Engineer: A loop arginine stands out among the aromatic residues of this site on a SnoaL-like protein from Bacteroidota.

The target is: MKTPDSLNVTIAKQQVKEFCKNIEIWFNGTASGKDTLYQRISTSFDSSFAMITGDGNEINYQTFLTWLTSVYGQFPTRKIQVSDLKGYSTSHHVLVQFTEAQFTDDLITKRQSSAVFVIHQKKALWYHLVEQWAV

The starting nanobody is: QLQLQESGPGLVKPSETLSLTCTVSGGSVSNPIYYLGWIRQPPGKGLEWIGHILYMEGAHYNPSLENRVTISVDTSKNQFSLKLSSVTAADTAVYYCARRRTTRKYYDHRGQGTLVTVSS

Backbone model:
Amino acid sequence: MKTPDSLNVTIAKQQVKEFCKNIEIWFNGTASGKDTLYQRISTSFDSSFAMITGDGNEINYQTFLTWLTSVYGQFPTRKIQVSDLKGYSTSHHVLVQFTEAQFTDDLITKRQSSAVFVIHQKKALWYHLVEQWAV
Amino acid sequence: QLQLQESGPGLVKPSETLSLTCTVSGGSVSNPIYYLGWIRQPPGKGLEWIGHILYMEGAHYNPSLENRVTISVDTSKNQFSLKLSSVTAADTAVYYCARRRTTRKYYDHRGQGTLVTVSS
């Protein structure tokens, strides 16, 4: 029997979807308020955030922010889709696994991602992310 | 002051893997605002883009080579590398490593280049 997602799993899945919408706008350079969007993206991450890219590169929060500022508007045609969201929670953390597909001109790239969120005051903050290239 | 220096064997046998390393000084291979790339110039021909890597985004390759090419980063040695498998005489060229800022369309630094000859 399949049980409904917990509140924290629902919140974390929503954060995945919201981030994908926000980062697409950021890549396209079409934000109605660039500074507001920057703050919305950057404050959705815990300050201890770290990730491992599909190539095995380790990224901390500051490196992520530096990259973020460097890519505004640099992919004007990019579209991002997330799918297959599966959530698992403890009392303090949520794991969300999902597939991310990016379409940039004629190029399609896919990632299978595992993200850990911490929940603070009914907000999910990205805490850790592992990406793996997918076919 | 940023410097890029290619290194690797100058002679590779047909069907083997060409392997080159670019050593970066005065900058970091993990800097997320720069593409790190490889280009080559076969004798008597123009420059051909092989591919590049952006630390956060991974590698992208020339479609004509993508089945045979790998670009990777070694942060511990501050190097990035090129591997091109199954080489033939057509892969004989001067190979250059290069760097480009994400917000620019042109490479701002390039190594001096290294000749790789594919021959028996």

Analyst: That is target Arg78, which forms a salt bridge with binder Glu57 in CDR2. Numbering is sequential along each chain. All structures and binding outcomes here are computed rather than measured.

Engineer: With the start as our reference, would the nanobody bind better or worse after I53Y/H60Y/T102H?

Analyst: Neither, it is predicted to be similar, so the reference stays. In CDR2, Tyr53 gains a hydrogen bond to target Asp55, and Tyr60 reaches target Thr109 as well as Leu107. The pose shifts, and the hydrogen bond from CDR3 position 102 moves from the target backbone at Ser70 to Gln74. The added contacts bring no net gain.

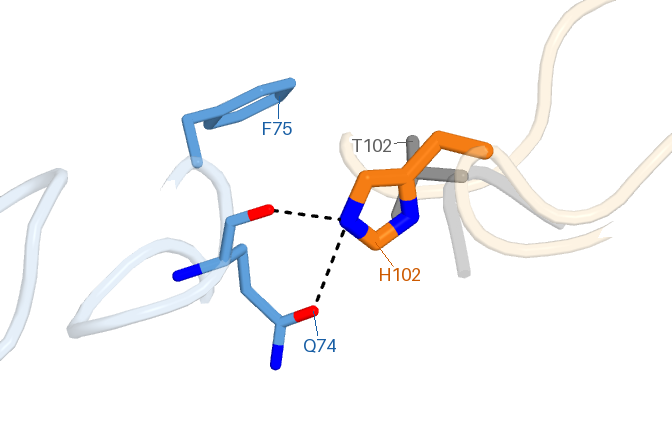
T102H is shown by target Gln74 and Phe75, with the old binder overlaid on the new pose, the old side chain gray, the new orange and target residues blue. Dashes in these pictures mark polar contacts in a single prediction; some don't hold up in repeat predictions, and the text doesn't count them.

Engineer: Is L54I/Y55E/G58D harmful or helpful?

Analyst: Very harmful, the prediction says, and no reliable pose emerges. Binder Tyr55 ordinarily lies against target Asn57 and Ile59. Removing that ring or adding acids near target Asp55 could be responsible.

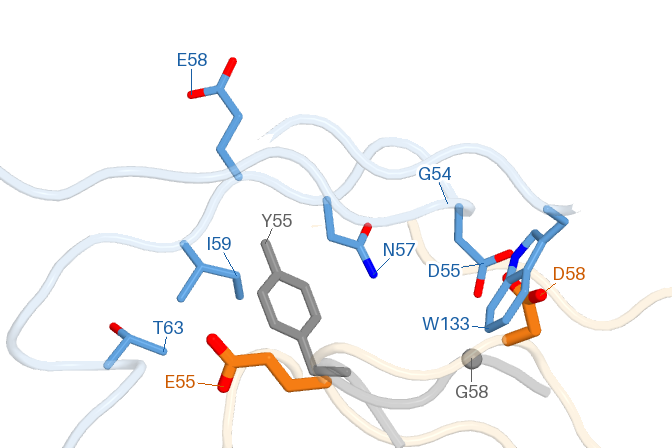
Y55E/G58D is overlaid on the earlier pose near target Asp55, Asn57 and Ile59.

Engineer: Is E57W/G58Y/T103H an upgrade?

Analyst: No, a large predicted downgrade, with placement uncertain. It removes the acid paired with target Arg78 and puts two bulky rings into CDR2, though this step cannot separate the three edits.

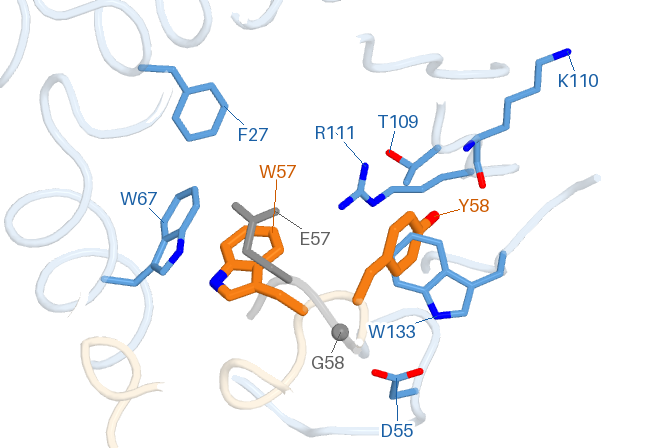
E57W/G58Y is overlaid on the earlier pose near target Phe27, Arg111 and Trp133.

Engineer: Would Y35F make it bind any differently?

Analyst: Yes, more strongly in the model, and it becomes the reference. This CDR1 ring only grazes target Phe75, with or without its hydroxyl. The pose shifts: binder Pro32 trades target Thr63 and Thr66 for Val71, binder Ile33 moves from target Ser70 to Gln74, and binder Leu54 meets target Phe75. The first step makes those same trades without benefit, so they don't fully explain the gain.

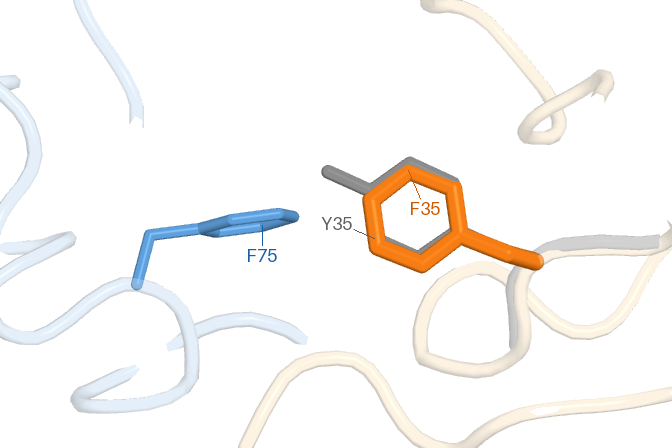
Y35F is shown by target Phe75, with the old binder overlaid on the new pose.

Engineer: Does P32E/G58E/T102I hurt binding?

Analyst: Yes, it is predicted to hurt badly, leaving no dependable pose. A charge replaces binder Pro32 against target Trp67 and Val71, and binder Thr102, which hydrogen-bonds to the backbone of target Gln74, loses its hydroxyl. Either could matter, as could the acid at 58.

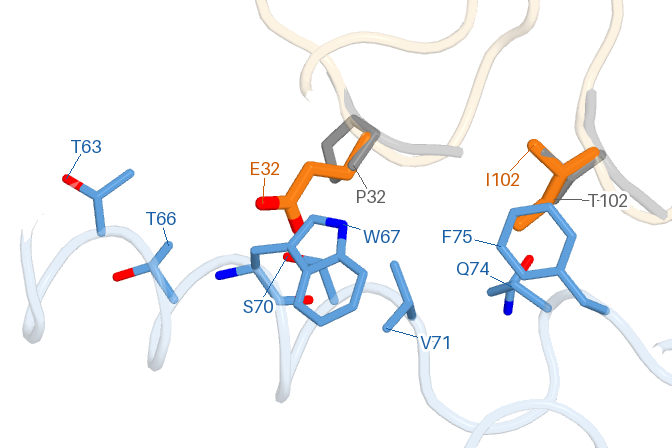
P32E/T102I is overlaid on the earlier pose near target Trp67, Val71 and Gln74.

Engineer: Does M56Y/G58N/H60M favor or disfavor binding?

Analyst: It disfavors predicted binding. Binder position 56 still touches target Ile59 and Trp67, position 60 keeps target Leu107 and Thr109, and the new Asn58 rests on target Trp133. These contacts don't explain the decline.

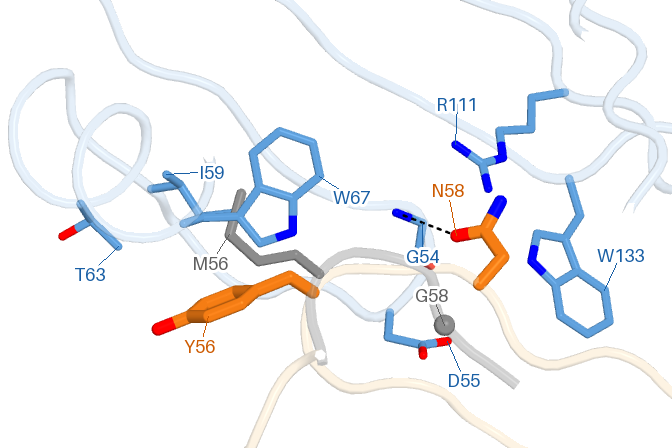
M56Y/G58N is shown with target Ile59, Trp67 and Trp133.

Engineer: Would it bind better or worse after M56H/H60F/T103L?

Analyst: Much worse, by prediction, with no settled pose. Histidine may be too polar to replace binder Met56 against target Ile59 and Trp67, but the edits facing target Leu107 and Gln74 could also contribute.

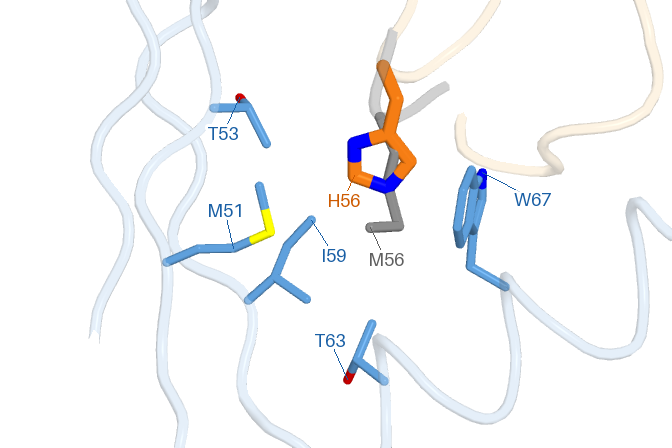
M56H is shown with target Met51, Ile59 and Trp67.

Engineer: Is E57Y harmful or helpful?

Analyst: Severely harmful in the model, which cannot place the binder reliably. This single edit removes the charge that pairs with target Arg78, suggesting that the salt bridge anchors CDR2.

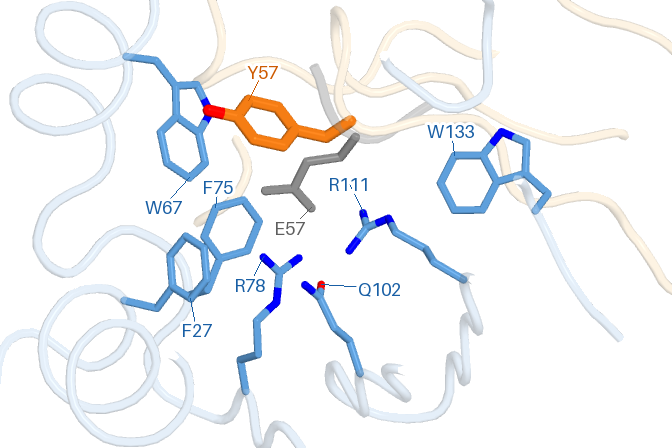
E57Y is overlaid on the earlier pose near target Trp67, Arg78 and Arg111.

Engineer: Is I33T an upgrade?

Analyst: No, a predicted downgrade. This CDR1 position still touches target Gln74, but the smaller, more polar threonine probably offers less packing surface.

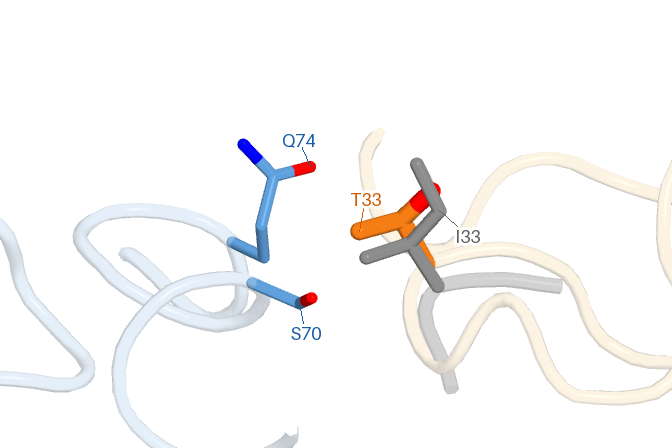
I33T is shown with target Ser70 and Gln74.

Engineer: Would F35Y/M56F/H60Q bind any differently from the reference?

Analyst: Yes, far more strongly by prediction, making this the new reference. Binder Phe56 keeps target Ile59 and Trp67 and adds Thr63, plausibly filling that largely nonpolar patch better than methionine. Binder Gln60 retains target Leu107 and Thr109, while the restored Tyr35 makes only glancing contacts. Binder Ile33 also gains target Val71, and binder Tyr55 settles against target Asn57. No edit can take the credit alone.

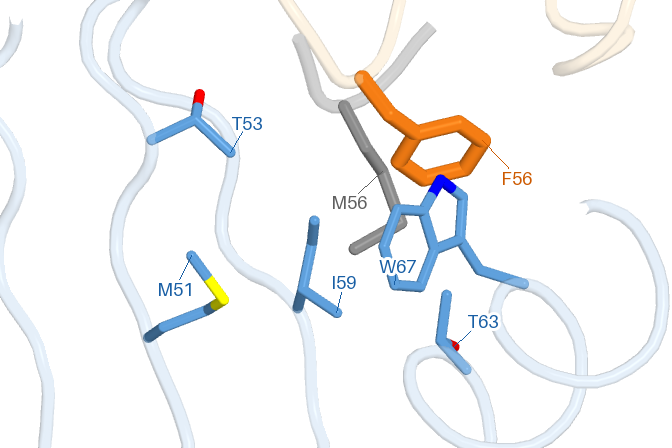
M56F is shown with target Ile59, Thr63 and Trp67.

Engineer: Does T102P hurt binding?

Analyst: Yes, computed binding falls sharply. Proline keeps contact with target Phe75 but loses the hydrogen bond to the backbone of target Gln74, presumably because it has neither a hydroxyl nor a backbone NH to donate. A new contact between binder Thr103 and target Pro76 doesn't compensate.

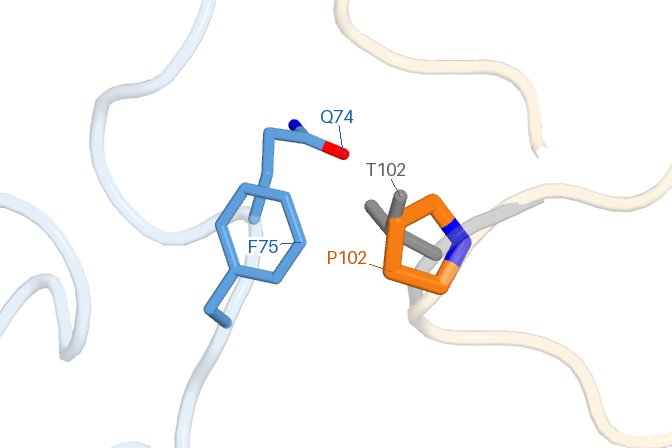
T102P is shown with target Gln74 and Phe75.

Engineer: Does I33P favor or disfavor binding?

Analyst: It strongly disfavors modelled binding. Proline still meets target Gln74 but loses the nonpolar contact with target Val71. Following binder Pro32, it may also constrain CDR1 awkwardly.

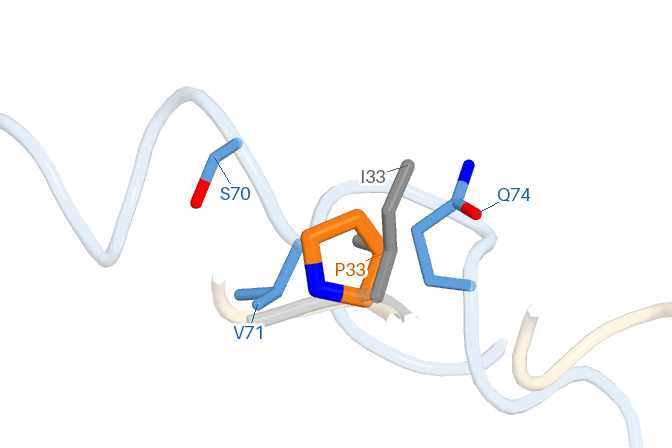
I33P is shown with target Ser70, Val71 and Gln74.

Engineer: Would it bind better or worse after Q60K?

Analyst: Far worse is the prediction. Lysine keeps target Leu107 and hydrogen-bonds to the backbone of target Ile108, but gives up Thr109. Binder Ile33 and Tyr55 also lose target Val71 and Asn57, respectively. The lost packing seems to outweigh the new bond.

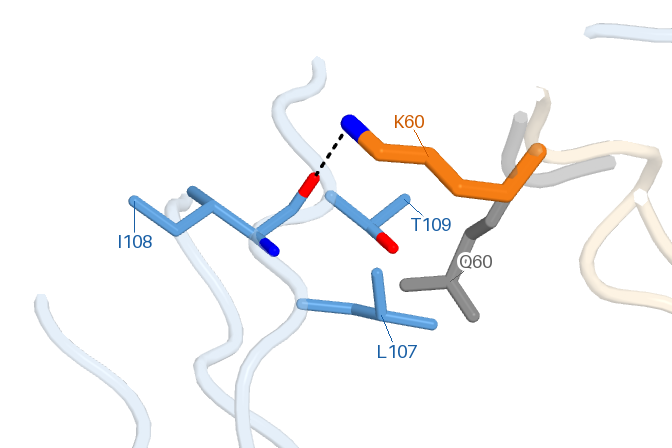
Q60K is shown with target Leu107, Ile108 and Thr109.

Engineer: Is I33W/Q60M/R100H harmful or helpful?

Analyst: It is expected to be very harmful, and no trustworthy pose remains. Tryptophan may crowd target Val71 and Gln74, but the binder also loses Gln60 by the target strand and Arg100, which brushes target Asp105, so the cause is unresolved.

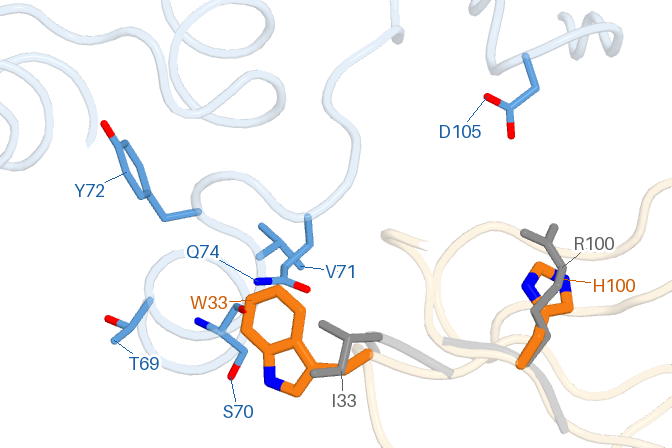
I33W/R100H is overlaid on the earlier pose near target Val71, Gln74 and Asp105.

Engineer: Is Q60G an upgrade?

Analyst: No, a computed downgrade. Glycine has no side chain to lay against target Leu107 and Thr109, and the contacts of binder Ile33 with target Val71 and binder Tyr55 with target Asn57 disappear too. Binder Phe56 gains target Met51, and binder Glu57 a backbone hydrogen bond to target Arg111, apparently too little to compensate.

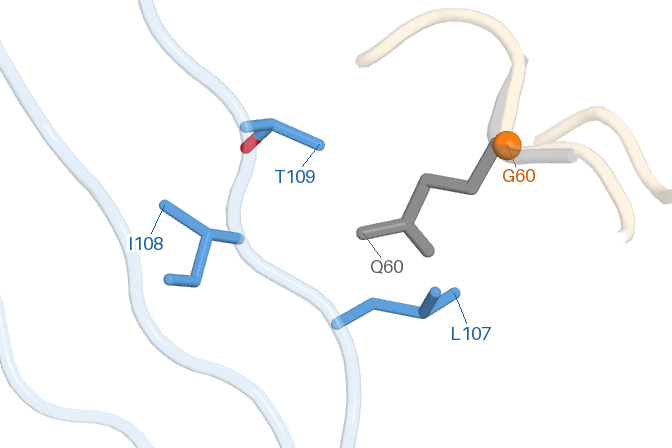
Q60G is shown with target Leu107, Ile108 and Thr109.

Engineer: Would E57I make it bind any differently?

Analyst: Yes, far more weakly in the prediction, with the pose unresolved. Like tyrosine, isoleucine cannot form a salt bridge with target Arg78, which again points to a need for the acid.

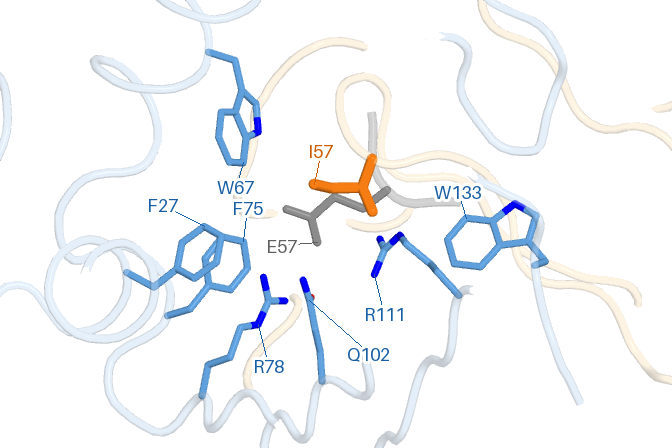
E57I is overlaid on the earlier pose near target Trp67, Arg78 and Arg111.

Engineer: Does G58I hurt binding?

Analyst: Yes, predicted binding suffers greatly. Glycine only skims target Asp55 and Trp133, whereas isoleucine presses against target Thr109 and Trp133, and binder Tyr55 loses target Asn57. A branched side chain may strain or displace CDR2 despite adding contacts.

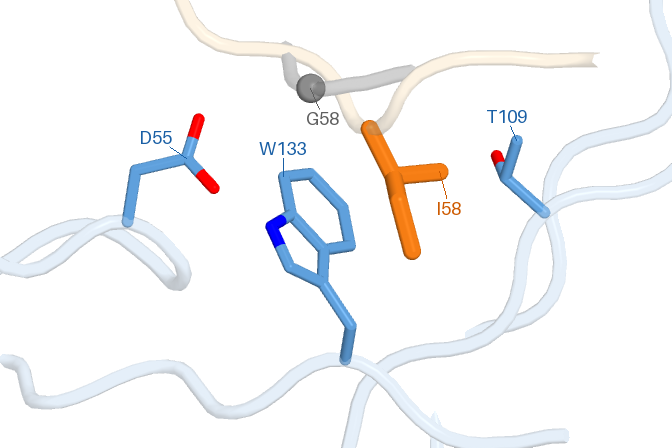
G58I is shown with target Asp55, Thr109 and Trp133.

Engineer: Which design comes out best?

Analyst: The one carrying M56F/H60Q, with position 35 back to tyrosine, is predicted to bind far better than the start, through a confidently modelled interface.

Its sequence is: QLQLQESGPGLVKPSETLSLTCTVSGGSVSNPIYYLGWIRQPPGKGLEWIGHILYFEGAQYNPSLENRVTISVDTSKNQFSLKLSSVTAADTAVYYCARRRTTRKYYDHRGQGTLVTVSS

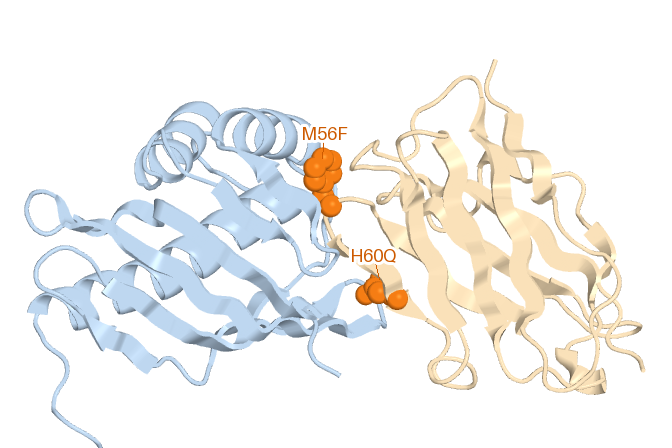
The final complex shows the target in pale blue, the binder in pale orange and the M56F/H60Q side chains as orange spheres.

Engineer: What does this target want from a binder?

Analyst: In CDR2, the predictions favor glutamate at 57 facing target Arg78, with glycine beside it at 58. They favor a nonpolar ring at 56 against target Ile59 and Trp67, and neutral glutamine at 60 across target Leu107 and Thr109, although those two edits arrive together. Binder Leu54 and Tyr55 add packing against target Phe75 and Asn57. In CDR1, nonpolar Pro32 and Ile33 cover target Val71, and in CDR3, Thr102 supplies a hydrogen bond to the backbone of target Gln74.

The predictions argue against removing the binder's acid at 57, adding bulk at 58, placing lysine or glycine at 60, shrinking 33 to threonine, or putting proline at 33 or 102. An added contact is no sure gain, so check what the other loop positions give up for it.